# Designing an antibody Fv against a VRR-NUC domain protein

The surface covered by this antibody Fv is largely helical, with hydrophobic side chains set among positively charged ones and a few loop residues at the edge. It belongs to a VRR-NUC domain-containing protein from Actinomycetes. All structures and outcomes here are computed predictions, with no experimental confirmation.

Target sequence: MTEEQFRRHVRKIAALRGWTLAYHTHNSQRSDAGWPDEVYGHPKTRRTIFAEFKSNTGRLRPEQRDWLRHLAACGFETALWRPKDLDLIVTVLAPNGPRAQLPEHF

Starting design: VH: QVQLVQSGAEVKKPGSSVKVSCKASGYTSDDLVLHWVRQAPGQGLEWIGWILLEISVSEYNEKFKGKATITADESTNTAYMELSSLRSEDTAVYYCARDEYDVAFAYWGQGTLVTVSS VL: DIQMTQSPSTLSASVGDRVTITCRSSQSLLFSKNKNFLEWYQQKPGKAPKLLIYKASNLHSGVPARFSGSGSGTEFTLTISSLQPDDFATYYCFQSLYVPFTFGQGTKVEVK

A model of the two together, with the target as the first chain:
């Protein structure tokens, strides 16, 4: 599964479960390098998830890691999602699902 | 052109089960989502659930959990809905519909009448 | 669950009339400034529903321009500017924002 196919599936599941998709802006003069690919909001449950998408073999850039760490430190749900994590992602995106978390040792 | 073709009408006895199929043709997208919707005679429309066929991820209206089981065969672009422990109030036309524009049903199957009678 | 309430339940009209159907949701369907998760469907006896309007105000391809949708948040309107013989049918609004997705109870538009 390509990173793009994976992102499309997760977006579809999120939308169907009431998560609104934040606009994914191609980096312009208003976005820092490494900003997460997607922001999901669920107004009914008051949850916000910042997610970076990678293929199973894709490398996380240092800037992306820094953004994810910082957002997690601010108390936001943050995630690095790969196709191998699909079952967990489906569980997290359930309305009463567990919080998204970065991997241990992130 | 997308078409959704459903299996034929069924007459069933109370307590039995039925499996309705919905095949999507003319569609090659890997994010195909099919929804099930029912309409009891003379009544309005009720949404039952959806399935994302490629990865078999589904969501149900809580009202139909335990009654309906939605499955898929991605290789044939076919969704199935099994209704268990049929009762007379399960008598309805069951439609499948294709998700488009973030849950707008631009394409519908022809409907499958399931009649439950003793 | 989001309740969808249509008004009126039945409407008698003549060809050429301007027809207005109202749909109210128990919770806001507004996702963003211009995006409300509300659809309108037409259904004739013995046939599957047909999509007319998606996201409150967008006319689906092939639907005649006499149909229009408006509203935001919790109150929405389907308008037929000049009713045609083909428009006698039952109309449903549908919220597509939160599971379970729900239909209004329907509005039957019939010959006066």
């Amino acid at each position: 599964m390509t990173e793009e196919q994976f992102r499309r599936h997760v977006r579809k599941i999120a939308a169907l479960r009431g998560w609104t998709l934040a606009y994914h802006t191609h980096n312009s003069q208003r976005s820092d390098a490494g900003w997460p690919d997607e922001v999901y909001g669920h107004p009914k449950t008051r949850r916000t998830i910042f997610a970076e998408f990678k293929s199973n073999t894709g490398r996380l850039r240092p800037e992306q890691r820094d953004w994810l760490r910082h957002l997690a430190a601010c108390g936001f749900e943050t995630a690095l999602w790969r196709p191998k994590d699909l079952d967990l992602i489906v569980t997290v995106l359930a309305p009463n699902g567990p919080r998204a978390q970065l991997p241990e040792h992130f | 052109q997308v078409q959704l073709v459903q299996s034929g009408a069924e007459v069933k006895k109370p307590g039995s089960s039925v499996k309705v199929s919905c095949k999507a043709s003319g569609y090659t997208s890997d994010d195909l989502v099919l929804h099930w919707v029912r309409q009891a005679p003379g009544q309005g429309l009720e949404w039952i659930g959806w399935i994302l066929l490629e990865i078999s991820v589904s969501e149900y209206n809580e009202k139909f959990k335990g009654k309906a089981t939605i499955t898929a065969d991605e290789s044939t672009n076919t969704a199935y809905m099994e209704l268990s422990s049929l009762r007379s109030e399960d008598t309805a036309v069951y439609y499948c519909a294709r998700d488009e524009y973030d849950v707008a049903f631009a394409y519908w199957g022809q409907g499958t009448l399931v009649t439950v009678s003793s | 669950d989001i309740q969808m309430t249509q008004s009126p339940s039945t409407l008698s009209a003549s060809v050429g009339d301007r027809v207005t159907i109202t749909c109210r949701s128990s919770q806001s369907l507004l996702f963003s400034k211009n995006k409300n998760f509300l659809e309108w469907y037409q259904q004739k006896p013995g046939k599957a529903p047909k999509l007319l309007i998606y996201k409150a105000s967008n006319l689906h391809s092939g639907v005649p321009a006499r149909f229009s949708g408006s509203g935001s948040g919790t109150e929405f309107t389907l308008t037929i500017s000049s009713l045609q013989p083909d428009d006698f049918a039952t109309y449903y609004c549908f919220q597509s924002l939160y599971v379970p997705f729900t239909f209004g109870q329907g509005t039957k538009v019939e010959v006066k």

Numbering is sequential along each chain, without a standard antibody scheme. At the start, the heavy chain lies along the target helix bearing Arg8, His9, Lys12, Ile13, Leu16 and Arg17, and reaches Leu86 and Val90. The light chain meets target Leu16, Gly18, Thr20, Leu21 and Lys44. This design is the first lead, and each trial modifies the current lead and is compared with it.

## Trial 1

Q: What does light-chain F37R, in CDR-L1, do?

A: It is predicted to strengthen binding. Phe37 has no persistent contact with the target, whereas Arg37 hydrogen-bonds to the backbone of target Ala15. Arginine's long reach and hydrogen-bond donors probably suit an exposed carbonyl there. The replacement is carried forward.

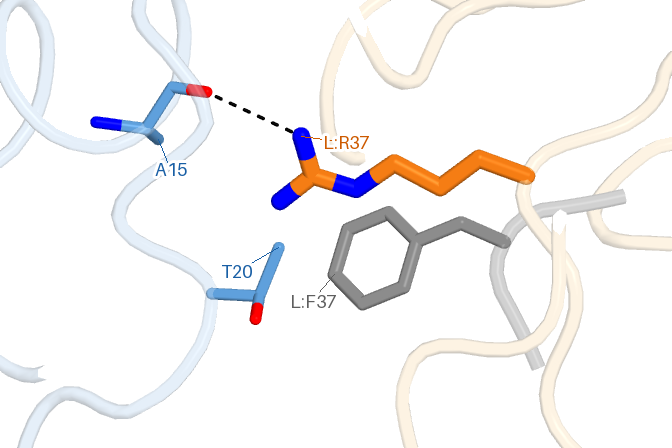
Light-chain F37R beside target Ala15 and Thr20, with the old side chain gray, the new one orange and target residues blue. Dashes in these pictures mark polar contacts in a single prediction; the text goes by what most predictions agree on, which may be fewer bonds.

## Trial 2

Q: How does heavy-chain D31T + light-chain S96V, in CDR-H1 and CDR-L3, fare?

A: The predicted effect is positive, and both replacements are kept. Asp31 only grazes target His9 and Lys12, while Thr31 hydrogen-bonds to the first and rests against the second. Position 96 stays off the target. Heavy-chain Val103 gains contact with target Ala15 and light-chain Tyr98 with His42, although heavy-chain Asp30 loses its hydrogen bond to Gln5. Threonine's hydroxyl and methyl offer a plausible explanation, but neither replacement is tested alone.

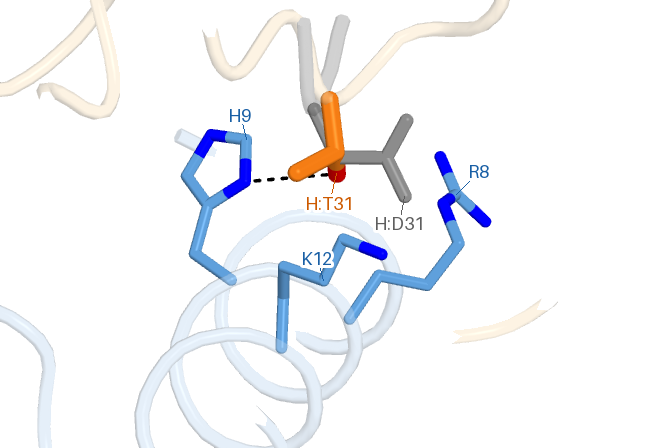
Heavy-chain D31T with target Arg8, His9 and Lys12.

## Trial 3

Q: What follows from light-chain K33N, in CDR-L1?

A: Predicted binding is about the same. Neither lysine nor asparagine keeps contact with the target, which probably explains why removing the charge matters little. The current lead stands.

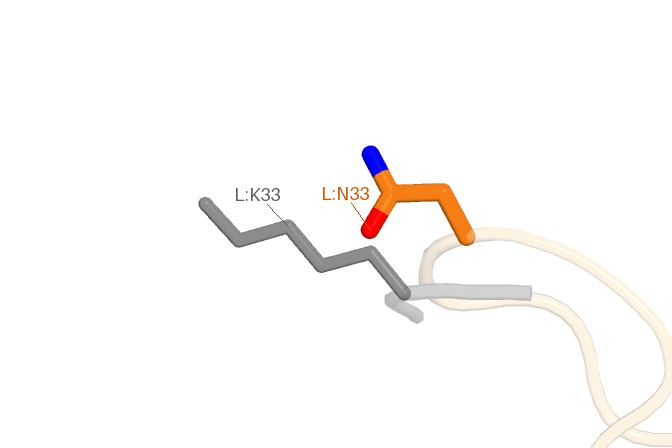
Light-chain K33N, with no target residue near enough to draw.

## Trial 4

Q: What happens with heavy-chain I55K + light-chain V99I, in CDR-H2 and CDR-L3?

A: The pair is predicted to be very damaging and is dropped. Ile55 touches target His9 and Leu86; Lys55 keeps Leu86, leaves His9 and forms a salt bridge with Asp87. Ile99 reaches target Arg17, where valine merely brushes Leu16. The binder shifts, and heavy-chain Asp30, Thr31 and Trp50 lose contacts with target Arg8, Lys12 and Ile13, respectively. The new contacts apparently cannot repay these losses, though the blame cannot be divided between the replacements.

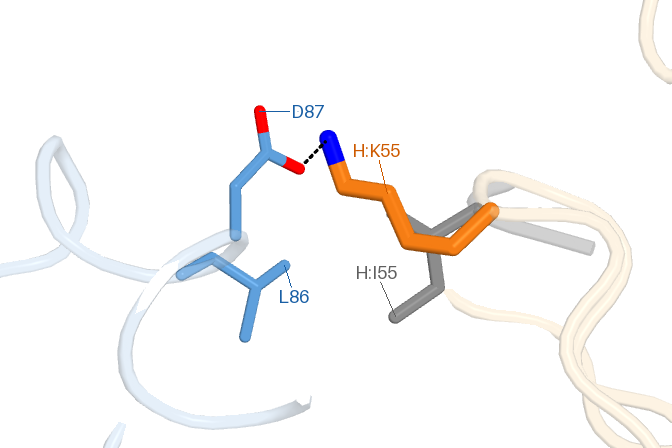
Heavy-chain I55K with target Leu86 and Asp87, the old binder superimposed on the new pose.

## Trial 5

Q: Does heavy-chain V57I, in CDR-H2, change anything?

A: It is predicted to be tolerated, with no clear gain. Val57 touches target Ile13 and Val90, while isoleucine touches only Val90, and heavy-chain Trp50 also loses Ile13. This hydrophobic patch seems to accept either side chain. Valine stays.

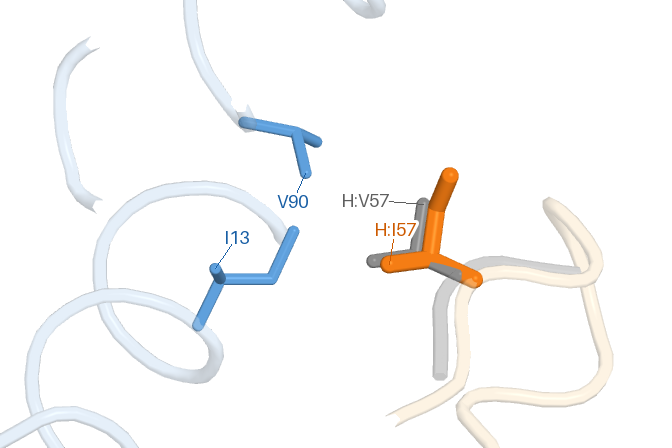
Heavy-chain V57I with target Ile13 and Val90.

## Trial 6

Q: What is the effect of heavy-chain I55P, in CDR-H2?

A: Predicted binding is weaker, so Ile55 remains. Proline keeps target Leu86 but loses His9. Heavy-chain Glu54 trades its side-chain contacts with His9 for a backbone hydrogen bond, and Trp50 exchanges target Ile13 for Arg17. The short, rigid ring probably cannot span the two helices as isoleucine does.

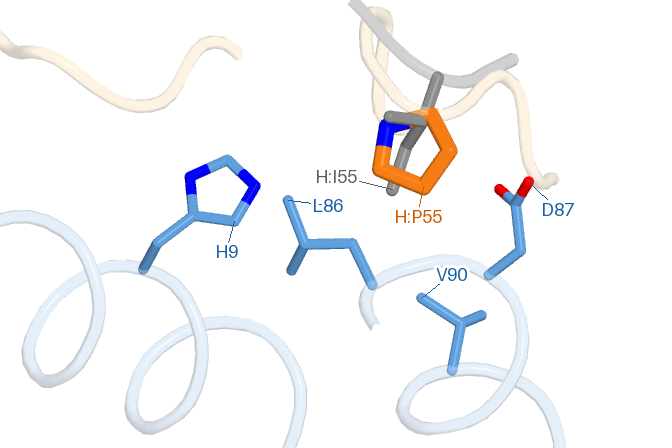
Heavy-chain I55P with target His9, Leu86, Asp87 and Val90, the old binder superimposed on the new pose.

## Trial 7

Q: How does light-chain R37Y, in CDR-L1, compare?

A: It is inferior by the score. Tyrosine lies against target Thr20 but gives up arginine's hydrogen bond to the Ala15 backbone, and heavy-chain Val103 loses Ala15 too. Both aromatic residues tried here trail arginine, suggesting that a flexible donor fits better than a ring. Arg37 is retained.

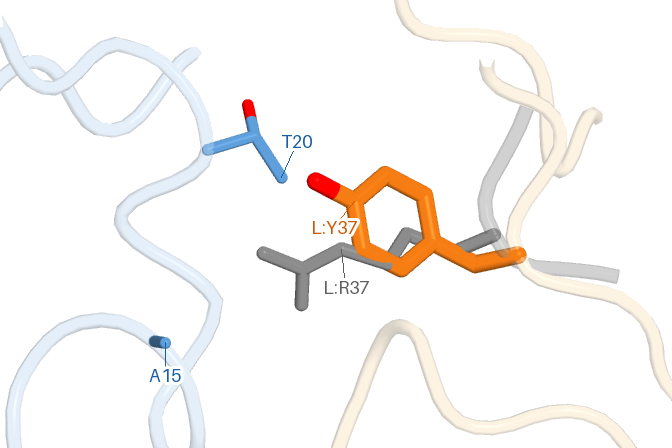
Light-chain R37Y with target Ala15 and Thr20.

## Trial 8

Q: What comes of heavy-chain D99E + light-chain F101Y, in CDR-H3 and CDR-L3?

A: The predicted effect is negative, and neither is kept. Glu99 preserves aspartate's packing and salt bridge with target Lys12. Tyr101 swaps phenylalanine's packing against target Leu16 for a hydrogen bond to its backbone, while heavy-chain Val103 loses Ala15. Both replacements add bulk and may crowd the interface, but their effects cannot be separated.

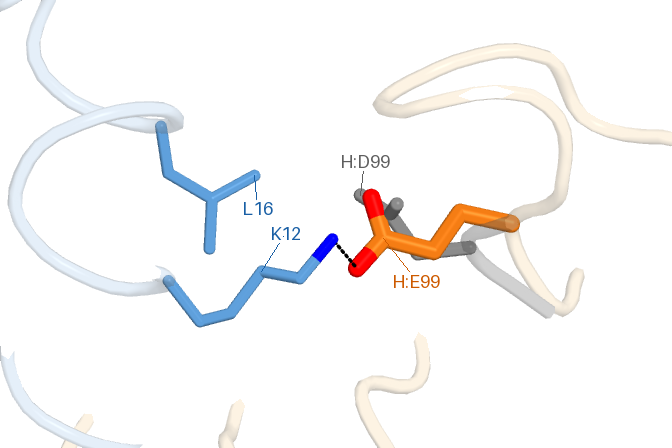
Heavy-chain D99E with target Lys12 and Leu16.

## Trial 9

Q: What does heavy-chain V33D + S58E, in CDR-H1 and CDR-H2, do?

A: Predicted binding is far weaker, and the pair is discarded. In the current lead, Val33 sits against target Lys12 and Leu16, and Ser58 only skims Arg17. The variant cannot be placed reliably on the target, so its contacts are unknown. Burying aspartate's charge beside Leu16 is a plausible cause, although Glu58 may contribute.

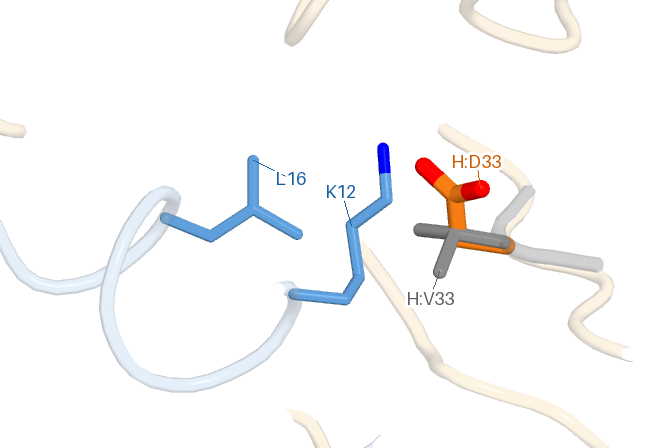
Heavy-chain V33D with target Lys12 and Leu16.

## Trial 10

Q: How does heavy-chain E54P, in CDR-H2, fare?

A: The predicted effect is neutral. Proline loses glutamate's hydrogen bond to target His9 but still rests against that residue, suggesting that the bond and the charge are dispensable. The current lead keeps Glu54.

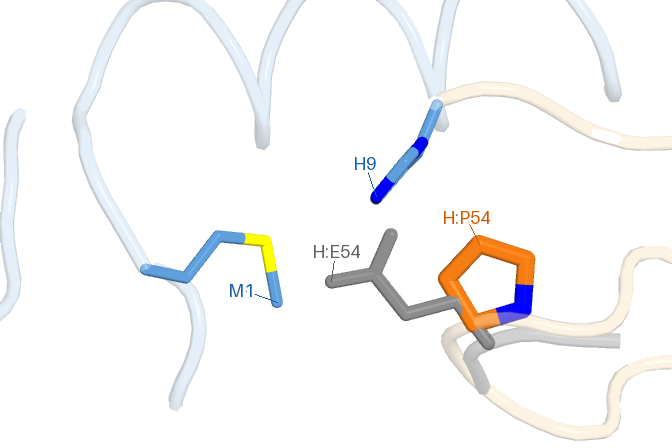
Heavy-chain E54P with target Met1 and His9.

## Trial 11

Q: What happens with heavy-chain D99M, in CDR-H3?

A: It is predicted to weaken binding. Methionine touches target Lys12 and Leu16 but cannot form aspartate's salt bridge with Lys12. Heavy-chain Val103 also loses Ala15 and Leu16, and Glu54 its hydrogen bond to His9. Lost charge pairing and added bulk may both matter. Asp99 stays.

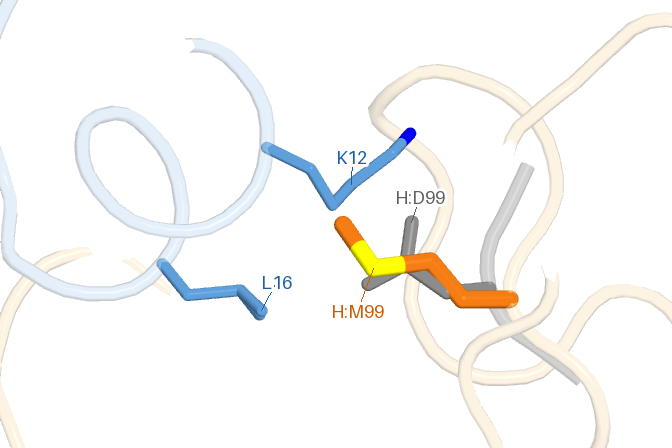
Heavy-chain D99M with target Lys12 and Leu16.

## Trial 12

Q: What follows from heavy-chain V103T, in CDR-H3?

A: The score is essentially unchanged, and valine is retained. Threonine, similar in shape, keeps target Leu16 and loses Ala15. That Ala15 contact therefore seems minor, and its loss alone is unlikely to explain earlier setbacks.

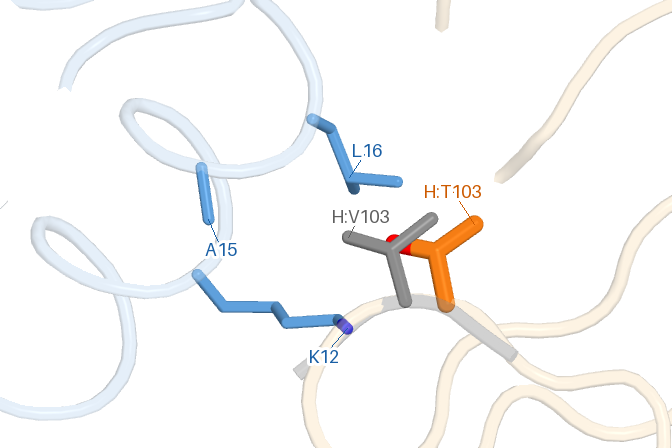
Heavy-chain V103T with target Lys12, Ala15 and Leu16.

## Trial 13

Q: What is the effect of light-chain V99E, in CDR-L3?

A: It is predicted to be advantageous and joins the current lead. Valine hardly reaches target Leu16, whereas glutamate lies along Arg17 and forms a salt bridge with it. Heavy-chain Trp50 gains contact with Arg17 as well. Isoleucine also reaches this arginine in trial 4, but only glutamate complements its charge, the likely source of the gain.

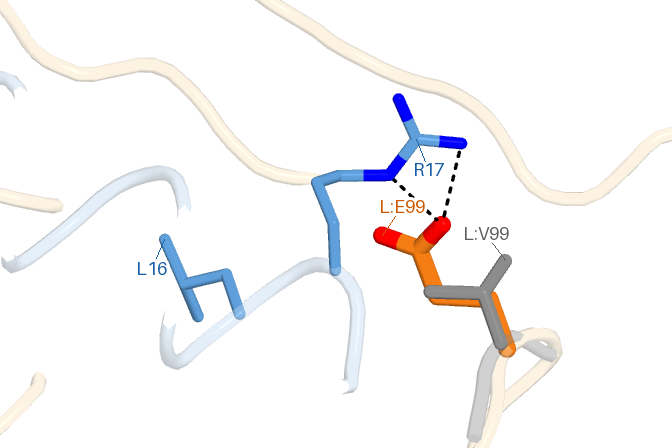
Light-chain V99E with target Leu16 and Arg17.

## Trial 14

Q: How does heavy-chain E54L, in CDR-H2, compare?

A: Predicted binding is weaker, so Glu54 remains. Leucine scarcely meets target His9, against which glutamate rests. Heavy-chain Thr31 loses its His9 hydrogen bond and its Lys12 contact, and Trp50 loses Ile13, despite new hydrogen bonds to target Gln5 and Lys44 elsewhere. Since proline is tolerated here, disturbed packing around His9 is a likelier cause than lost charge.

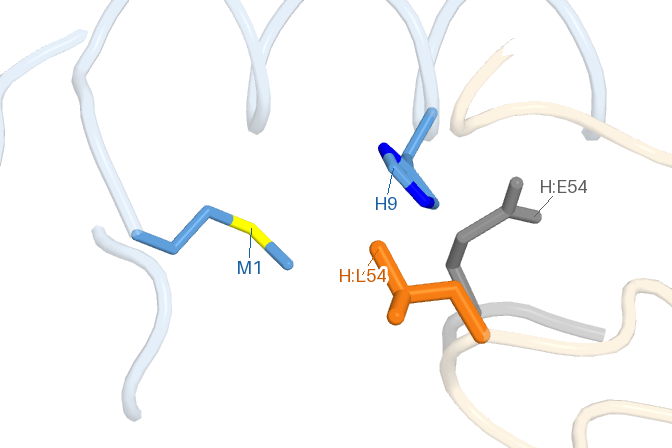
Heavy-chain E54L with target Met1 and His9.

## Trial 15

Q: What does light-chain Y98R, in CDR-L3, do?

A: The predicted effect is strongly negative. Tyrosine lies against target Gly18, His42 and Lys44. Arginine keeps only Lys44 and brings a positive charge close to it. Repulsion and the loss of the ring's broad contact probably combine. Tyr98 stays.

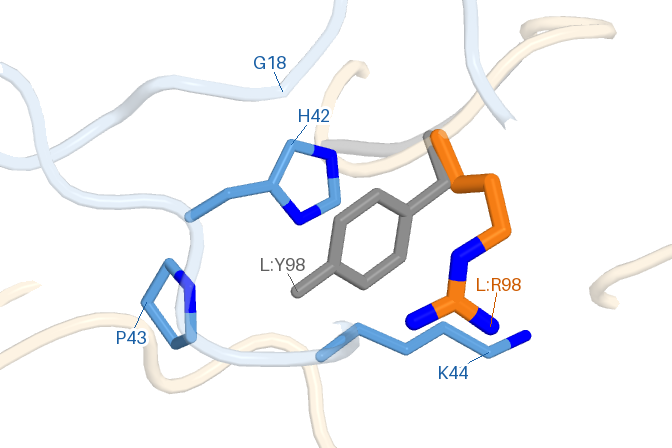
Light-chain Y98R with target Gly18, His42, Pro43 and Lys44.

## Trial 16

Q: What comes of heavy-chain L52H, in CDR-H2?

A: It is inferior by the score and is dropped. Both side chains touch target His9 and Ile13, so their own contacts do not explain the difference. Heavy-chain Thr31 loses its hydrogen bond to His9, and Ile55 takes over from Val57 against Ile13, hinting that the polar ring unsettles its neighbors.

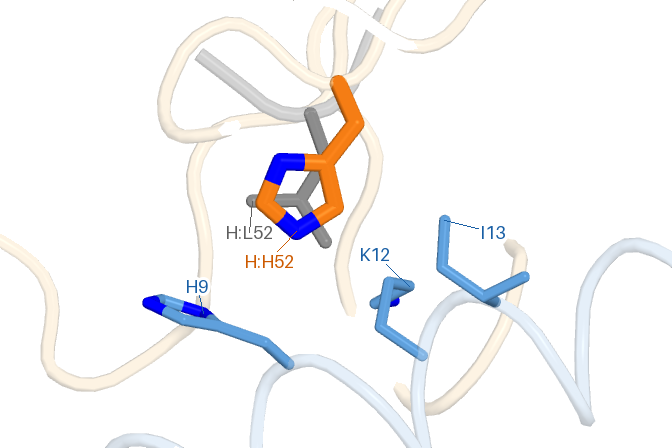
Heavy-chain L52H with target His9, Lys12 and Ile13.

## Trial 17

Q: How does light-chain F31G, in CDR-L1, fare?

A: Predicted binding hardly changes. Glycine gives up phenylalanine's contact with target Thr20, and light-chain Arg37 loses its hydrogen bond to Ala15. Light-chain Ser32, however, hydrogen-bonds to the Thr20 backbone and touches target Leu21, which may compensate. Phe31 is retained.

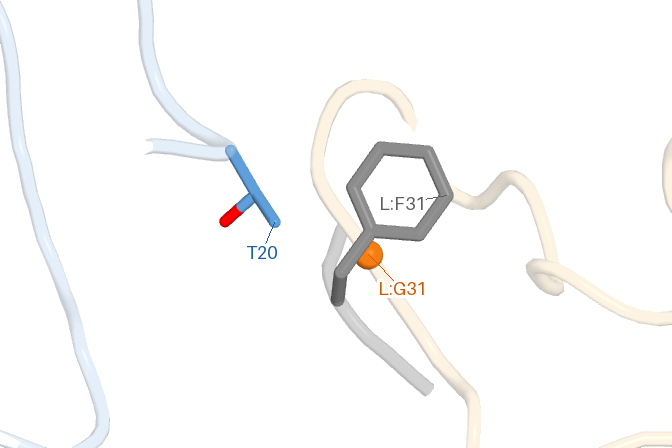
Light-chain F31G with target Thr20.

## The final design

The best design is the one from trial 13, carrying heavy-chain D31T and light-chain F37R + S96V + V99E. Its predicted binding is far stronger than that of the starting design, and its interface is modelled with confidence.

Final sequence: VH: QVQLVQSGAEVKKPGSSVKVSCKASGYTSDTLVLHWVRQAPGQGLEWIGWILLEISVSEYNEKFKGKATITADESTNTAYMELSSLRSEDTAVYYCARDEYDVAFAYWGQGTLVTVSS VL: DIQMTQSPSTLSASVGDRVTITCRSSQSLLFSKNKNRLEWYQQKPGKAPKLLIYKASNLHSGVPARFSGSGSGTEFTLTISSLQPDDFATYYCFQVLYEPFTFGQGTKVEVK

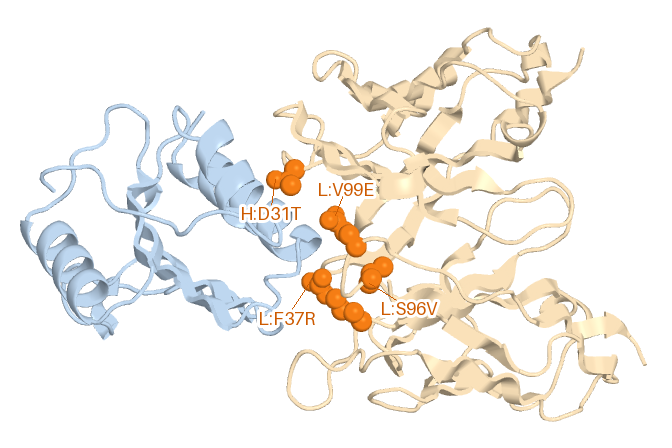
The whole final complex, with the target pale blue, the binder pale orange and side chains that differ from the start as orange spheres.

## What this target wants

The predictions favor hydrophobic cover for target Ile13, Leu16, Leu86 and Val90, supplied by heavy-chain Val33, Trp50, Leu52, Ile55 and Val57 and light-chain Phe101. Acidic side chains answer the neighboring positive charges: heavy-chain Asp30 pairs with target Arg8, heavy-chain Asp99 with Lys12, and heavy-chain Glu59 and light-chain Glu99 with Arg17.

At the edges, they favor light-chain Arg37 as a donor to the target Ala15 backbone and the ring of light-chain Tyr98 against Gly18, His42 and Lys44. Heavy-chain Thr31 appears to suit target His9, though its benefit is never isolated. Light-chain positions 31 and 33 and heavy-chain positions 57 and 103 tolerate the replacements tried.

The predictions argue against a positive charge beside target Lys44, removing the acid that faces Lys12, and disturbing the packing around His9 with heavy-chain His52, Leu54 or Pro55. Less certainly, since the evidence comes from paired replacements, they also discourage charges at the hydrophobic heavy-chain positions 33 and 55.